Mutations in a minibinder against an SCP2 domain-containing protein

Target, an SCP2 domain-containing protein from Thermoproteaceae: MPKFPSKEWAEAFCKALNESSEYRSAAAKWEGDIIFLATNLPPELGIGDKSAMKFCLKHGHCNCVEFYQGDSAAQADAPYILEADYKTWLDVIAGKLQPIPAMVLGKIKVKKGSFSVLAQYVTASLAMIKAAQKVGIQ

Starting minibinder: GEEEKIEALVEIFEIFARVLGKTEEEFREFLAQFTGQEKMDLMAVLFPEDEEKRREFLEEAAKNNPKLSKEEFEELFEEFEEKYKEVKEILRQ

The two are predicted to dock like this:
Amino acid sequence: MPKFPSKEWAEAFCKALNESSEYRSAAAKWEGDIIFLATNLPPELGIGDKSAMKFCLKHGHCNCVEFYQGDSAAQADAPYILEADYKTWLDVIAGKLQPIPAMVLGKIKVKKGSFSVLAQYVTASLAMIKAAQKVGIQ
Amino acid sequence: GEEEKIEALVEIFEIFARVLGKTEEEFREFLAQFTGQEKMDLMAVLFPEDEEKRREFLEEAAKNNPKLSKEEFEELFEEFEEKYKEVKEILRQ
Repeated sequence: MPKFPSKEWAEAFCKALNESSEYRSAAAKWEGDIIFLATNLPPELGIGDKSAMKFCLKHGHCNCVEFYQGDSAAQADAPYILEADYKTWLDVIAGKLQPIPAMVLGKIKVKKGSFSVLAQYVTASLAMIKAAQKVGIQ
Repeated sequence: GEEEKIEALVEIFEIFARVLGKTEEEFREFLAQFTGQEKMDLMAVLFPEDEEKRREFLEEAAKNNPKLSKEEFEELFEEFEEKYKEVKEILRQ
């Protein structure tokens, strides 16, 4: 099981999204690459204090994965950039914190993109969490 | 009608804004991005039917408002819960 976050984890997640009929249906109209930017990474991971996972998402499919760490994570760009600390991303994947509420609380910052557009895809975000859980973070 | 449902949604979100420590104007501007149906969907996501989960969420929101005393939070939570019941009835119509 790949470590979260990592390029291998992101690739497995992209594959899991492509295998999810729930995500395909819920994200059928979605167009836009998304970066998940994690901050305050534990030093034990050995990848610096930040990472960015970029997914090329369109019409219910994940078409590419890019992984950035350290200083390059802050320079990565996409139409949507969602930033949160490591613990927050773990809580989201574990199902302890739902993404749209997390954005409203400011625990996930919408650094780039439209919150109102993202909020229309609640079901897609839940399917993404299920896909992340299939990859695992043990 | 639909206007009554939207007004009820705005009212509960205004109580939530007070817990969060935002002005009503800031939160109305945020809500203006959403259609009436989208506001209903947002309510369902943010304020689940389980009262304990609603309390936990509002307690988490209150952390953004450090000037809010424990006593003031309890008063806002009671006001929120009373409005939640009213809103749920209006939305059923």

All structures and outcomes here are computed predictions, and no binding has been measured.

1. The starting design serves as the reference until a mutant betters it. The first mutant has isoleucine in place of Phe57, whose ring reaches from binder helix 4 to target Pro101 and Leu105. Introduced into the reference, the mutation produces a large predicted loss in binding. No reliable bound arrangement emerges, perhaps because a short, branched side chain cannot cover this nonpolar patch as a ring does.

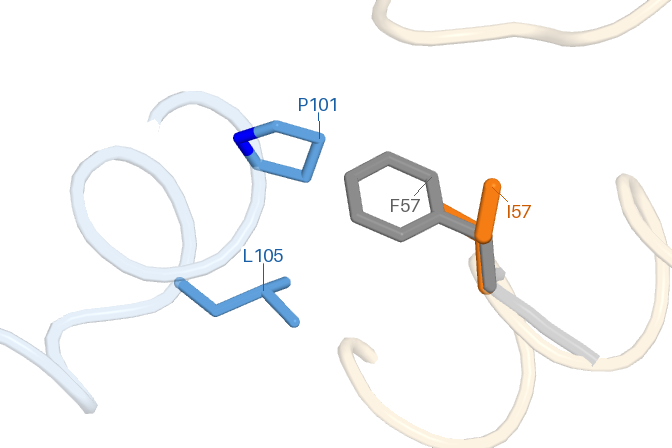
Isoleucine (orange) in place of Phe57 (gray), overlaid on the reference pose, with target Pro101 and Leu105 (blue). These views use one predicted model apiece and draw its polar contacts as dashes; a bond that most other predictions lack is treated as absent in the text.

2. Leucine stands in place of Ala61, a helix 4 residue that only grazes target Leu105. The modelled effect is reduced engagement relative to the reference. The binder can no longer be placed with confidence, which suggests limited room for a longer side chain.

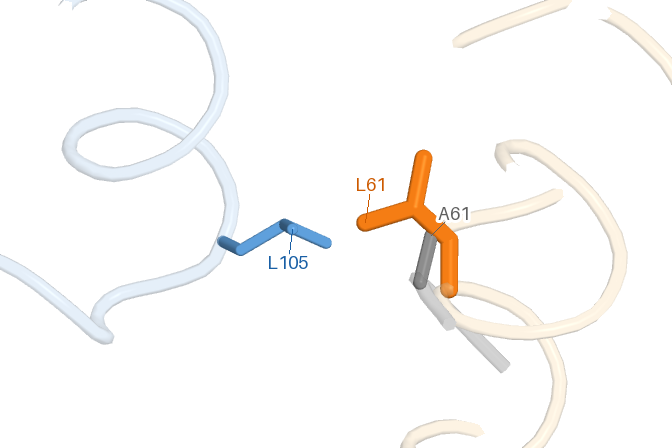
Leucine in place of Ala61, beside target Leu105.

3. Phenylalanine in place of Ala61 puts a ring at the same glancing contact with target Leu105. The computed verdict is strongly destabilizing for binding. The complex is again uncertain, and a greater loss than with leucine is consistent with crowding.

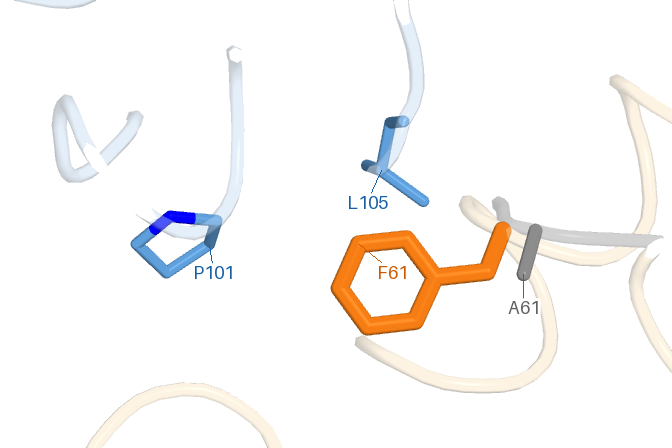
Phenylalanine in place of Ala61, overlaid on the reference pose, with target Pro101 and Leu105.

4. This mutant has glutamine in place of Glu38, a helix 3 residue that lies against target Gln120 and hydrogen-bonds to it. The mutation produces a large predicted gain in binding, and the mutant becomes the reference. Gln38 still rests on Gln120, though without the hydrogen bond in this model. Binder Leu20, Phe30 and Phe34 gain contacts with target Val104, Ser116 and Gln120, respectively, while Phe34 leaves target Phe115 and Ser116, and binder Leu46 leaves Val104. A neutral amide probably costs less to withdraw from water than a charged carboxylate.

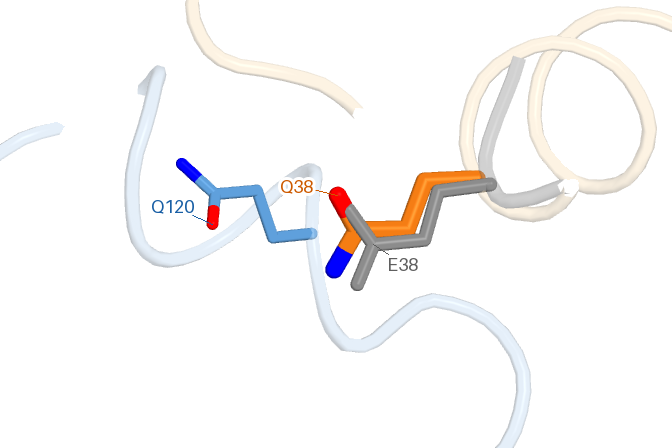
Glutamine in place of Glu38 at target Gln120, with the earlier binder overlaid on the new pose.

5. Two mutations come together: aspartate in place of Phe34, a loop residue resting on target Ala119 and Gln120, and isoleucine in place of Glu60, which meets target Leu105 and Lys107 from helix 4. Predicted engagement falls far below that of the reference, and no dependable pose is found. Exchanging a packed ring for a small charged group is a plausible cause, but neither mutation is tested alone.

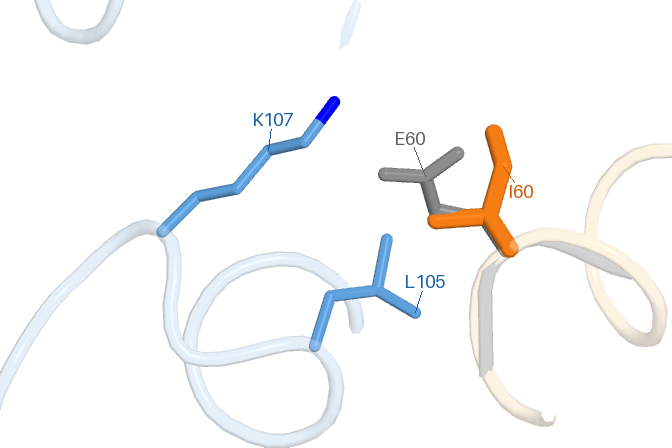
Isoleucine in place of Glu60, overlaid on the reference pose, with target Leu105 and Lys107.

6. Tryptophan stands in place of Val45, which projects from helix 3 toward target Gln98, Pro101 and Val122. The prediction rates this mutant as strongly destabilizing for binding. Its contacts cannot be assigned reliably, and the indole is probably too large for the space valine occupies.

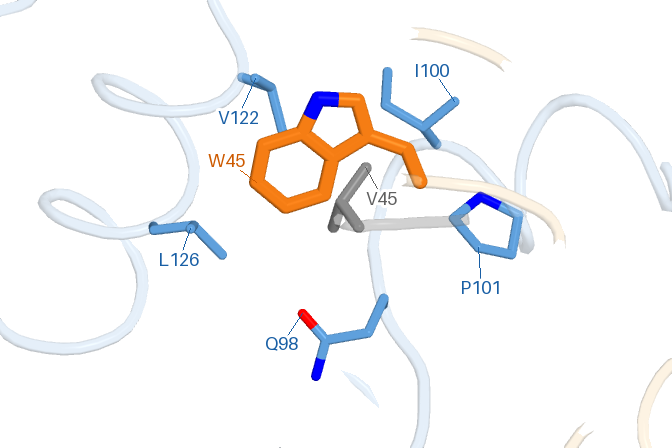
Tryptophan in place of Val45, among target Gln98, Ile100, Pro101, Val122 and Leu126.

7. This mutant has proline in place of Gln33, a loop residue hydrogen-bonded to target Ser116. Introduced into the reference, it produces a predicted gain in binding and is carried forward. Pro33 lies against target Gln120, and Ser116 now has a backbone hydrogen bond with binder Phe30. Binder Asp41 meets target Thr123, while binder Val45 leaves target Gln98. Proline restricts backbone rotation and may hold the loop in a shape that suits this surface.

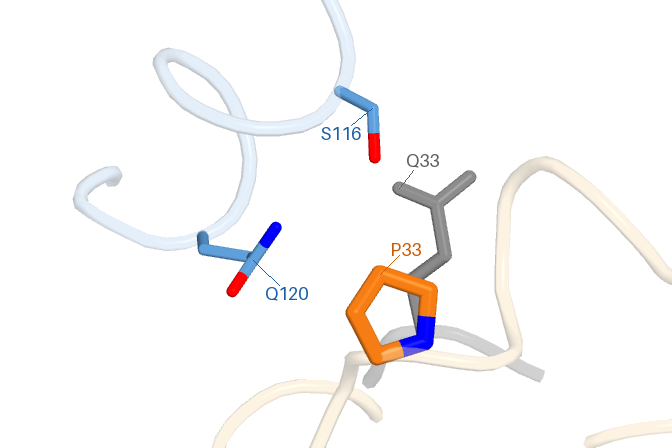
Proline in place of Gln33, with target Ser116 and Gln120.

8. Alanine in place of Phe27 in helix 2 accompanies leucine in place of Gly36 in helix 3. Neither original residue touches the target consistently. Modelled engagement improves, making this mutant the reference. The new residues also lack steady target contacts, and the backbone hydrogen bond between binder Phe30 and target Ser116 disappears, so contacts do not explain the gain. Leucine favors a helix more than glycine does and might steady the fold, but either mutation could be responsible.

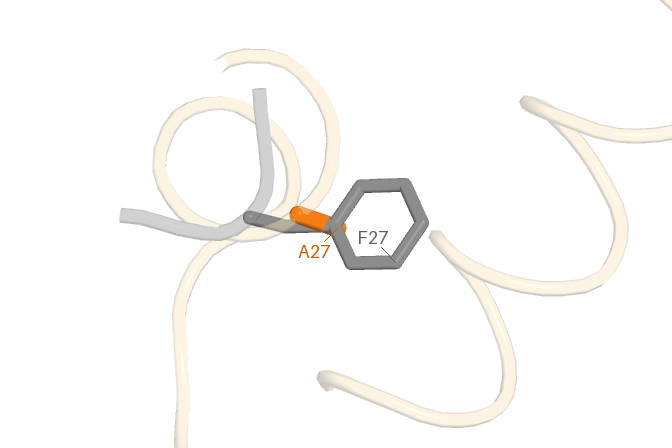
Alanine in place of Phe27, with no target residue near enough to draw.

9. Glutamine stands in place of Val45, which now touches target Pro101, Val122 and Leu126. The computed verdict is destabilizing for binding. Gln45 keeps Pro101 and Val122, loses Leu126, reaches target Gln98 and Ile100, and hydrogen-bonds to the Ile100 backbone. Binder Leu42 and Leu46 also meet Ile100. These additions apparently fail to repay the cost of fitting a longer, polar side chain into a largely nonpolar site.

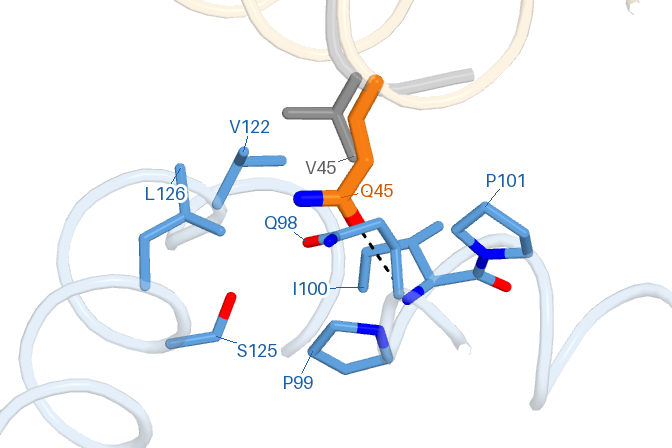
Glutamine in place of Val45, with target residues including Gln98, Ile100, Pro101 and Val122.

10. This mutant has isoleucine in place of both Leu46, which touches target Pro101 from helix 3, and Phe57, which covers target Pro101, Val104 and Leu105. Together they produce a large predicted loss in binding. Ile46 only brushes Pro101 and Val104, and Ile57 scarcely reaches Leu105, so looser nonpolar packing is the likely cause. The first mutant suggests that losing the ring could suffice, leaving the role of Ile46 unresolved.

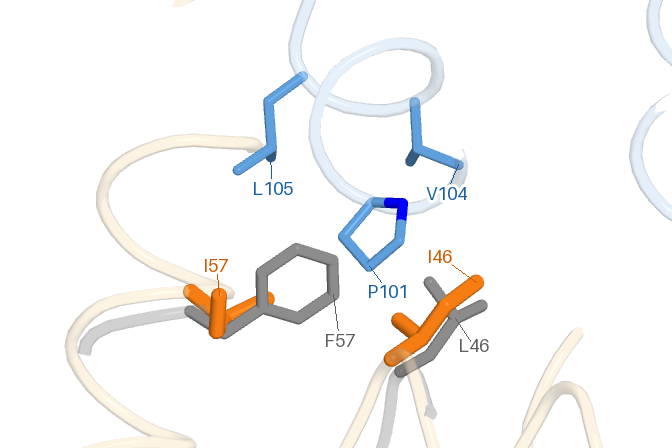
Isoleucine in place of both Leu46 and Phe57, with target Pro101, Val104 and Leu105.

11. Tyrosine in place of Leu46 alters the same contact with target Pro101, this time alone. Predicted engagement is greatly reduced relative to the reference. Tyr46 touches target Ile100, Pro101 and Val104, but binder Phe30 parts from target Ser116, and binder Pro33 and Gln38 stop packing against target Gln120. The larger ring may shift the binder, adding local contact at the expense of the other side of the interface.

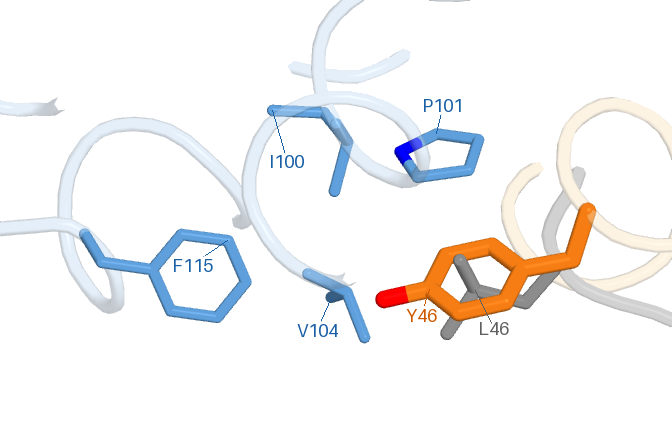
Tyrosine in place of Leu46, with target Ile100, Pro101, Val104 and Phe115.

12. Tyrosine stands in place of Gln38, which in the current reference lies against target Gln120 and hydrogen-bonds to its backbone. The mutation is predicted to be strongly destabilizing for binding. Tyr38 bonds to the backbones of target Ala119 and Gln120 and touches both residues and Val122. However, binder Pro33, Asp41 and Phe57 lose their packing against target Gln120, Thr123 and Val104, respectively. Accommodating the ring seems to disturb the wider fit.

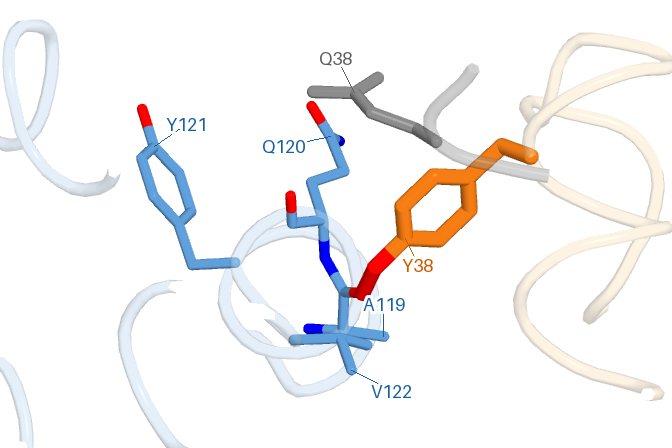
Tyrosine in place of Gln38, with target Ala119, Gln120, Tyr121 and Val122.

13. Methionine in place of Phe34, the loop residue on target Ala119 and Gln120, is paired with glutamate in place of Gln37, a helix 3 residue without lasting target contact. The pair produces a predicted loss in binding. Met34 keeps the same partners and Glu37 finds none, while binder Gln38 no longer packs against Gln120. A flexible chain may support the loop less well than a ring, although the added charge could also matter.

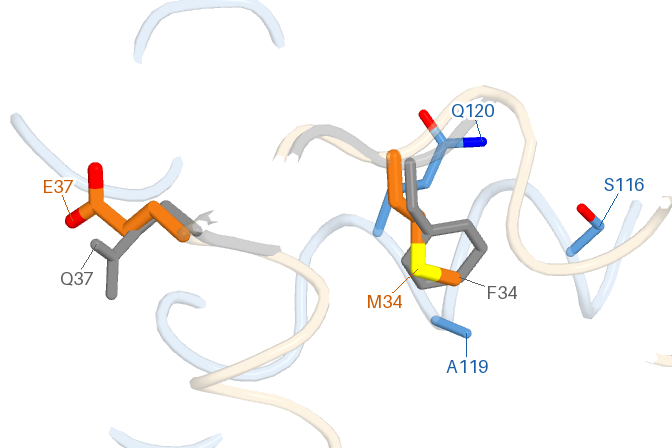
Methionine in place of Phe34 and glutamate in place of Gln37, with target Ser116, Ala119 and Gln120.

14. This mutant has leucine in place of Asn64, a helix 4 residue in faint contact with target Val104 and Leu105. Modelled engagement is comparable to that of the reference, which is retained. Leu64 settles against Leu105, and binder Asp41 exchanges packing for a hydrogen bond at target Thr123. Position 64 may be too peripheral for the added nonpolar contact to matter.

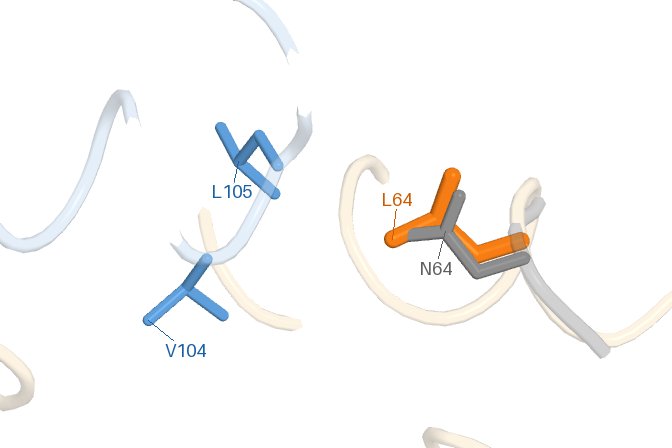
Leucine in place of Asn64, with target Val104 and Leu105.

15. Valine stands in place of Ala61, which still just brushes target Leu105. The computed verdict is neutral for binding, and alanine stays. Val61 lightly touches target Val104 and Leu105, while binder Leu20 loses Val104. The site appears to accept modest extra bulk but not leucine or phenylalanine, although those were tested in an earlier reference.

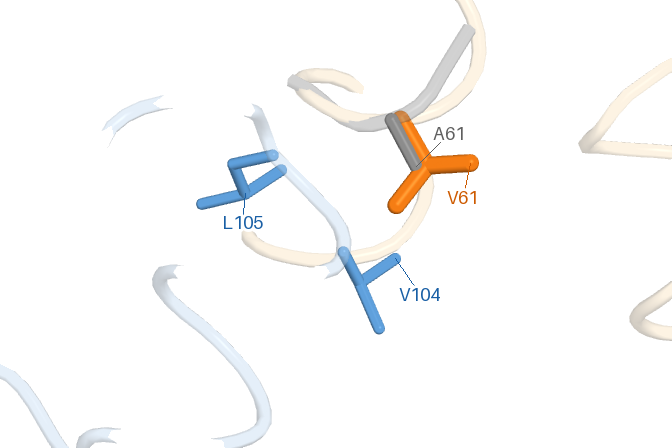
Valine in place of Ala61, with target Val104 and Leu105.

16. Methionine in place of Val45, which sits against target Pro101, Val122 and Leu126, joins isoleucine in place of Asn64, which skims target Val104 and Leu105. Introduced into the reference, they produce a predicted loss in binding. Met45 keeps valine's partners and adds target Gln98, Pro99 and Ile100, while Ile64 only grazes Val104 and binder Leu20 loses it. Excess length at position 45 would fit the tryptophan and glutamine results, but Ile64 may contribute.

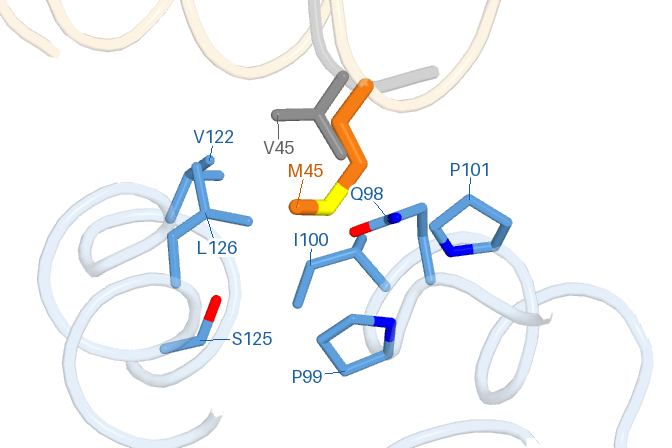
Methionine in place of Val45, with target residues including Ile100, Pro101, Val122 and Leu126.

17. Tyrosine in place of Phe57 adds a hydroxyl to the ring lying on target Pro101, Val104 and Leu105. Predicted engagement is about the same, so the reference stands. Tyr57 keeps Pro101 and Leu105, loses Val104 and hydrogen-bonds to the Pro101 backbone, while binder Glu60 forms a salt bridge with target Lys107. Set beside the isoleucine result, this suggests that the ring matters most and the extra polar bonds bring little net benefit.

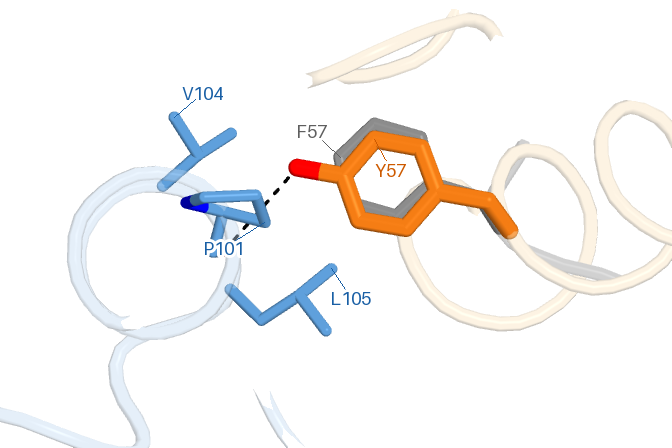
Tyrosine in place of Phe57, with target Pro101, Val104 and Leu105.

The best design is mutant 8, which carries Ala27, Pro33, Leu36 and Gln38. Its interface is modelled with confidence, and its predicted binding is far better than that of the starting design.

Final minibinder: GEEEKIEALVEIFEIFARVLGKTEEEAREFLAPFTLQQKMDLMAVLFPEDEEKRREFLEEAAKNNPKLSKEEFEELFEEFEEKYKEVKEILRQ

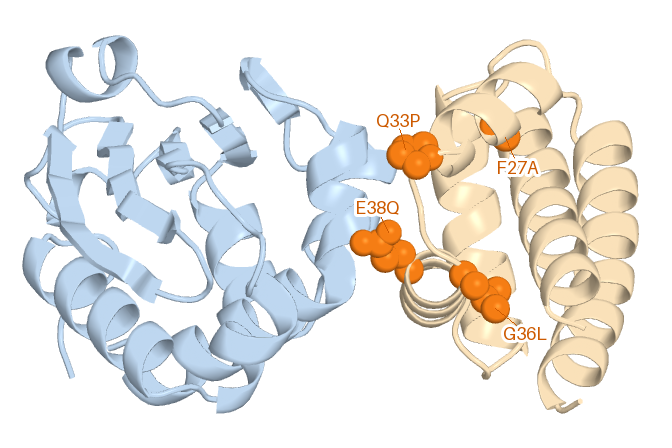
The final complex, with the target pale blue, the binder pale orange and the side chains that differ from the start as orange spheres.

The predictions favor a binder that covers the target's nonpolar Pro101, Val104 and Leu105 with closely fitting hydrophobic groups. That means an aromatic ring at binder position 57, either phenylalanine or tyrosine, and leucine at 46, with Phe16, Leu20 and Glu60 adding contacts. Compact valine is preferred at 45, between target Pro101, Val122 and Leu126. Position 61 is best kept small, while 64 accepts asparagine or leucine.

Around target Gln120, the predictions favor neutral glutamine at binder position 38 and proline at 33, alongside the rings of Phe30 and Phe34, although Phe34 is only ever replaced in double mutants. Binder Ala27 and Leu36 are favored as a pair without steady target contact. The choices to avoid are glutamate or tyrosine at 38, longer side chains at 45, tyrosine at 46, isoleucine at 57 and large residues at 61. In these models, extra contacts or hydrogen bonds from a larger side chain are no substitute for a good fit across the whole interface.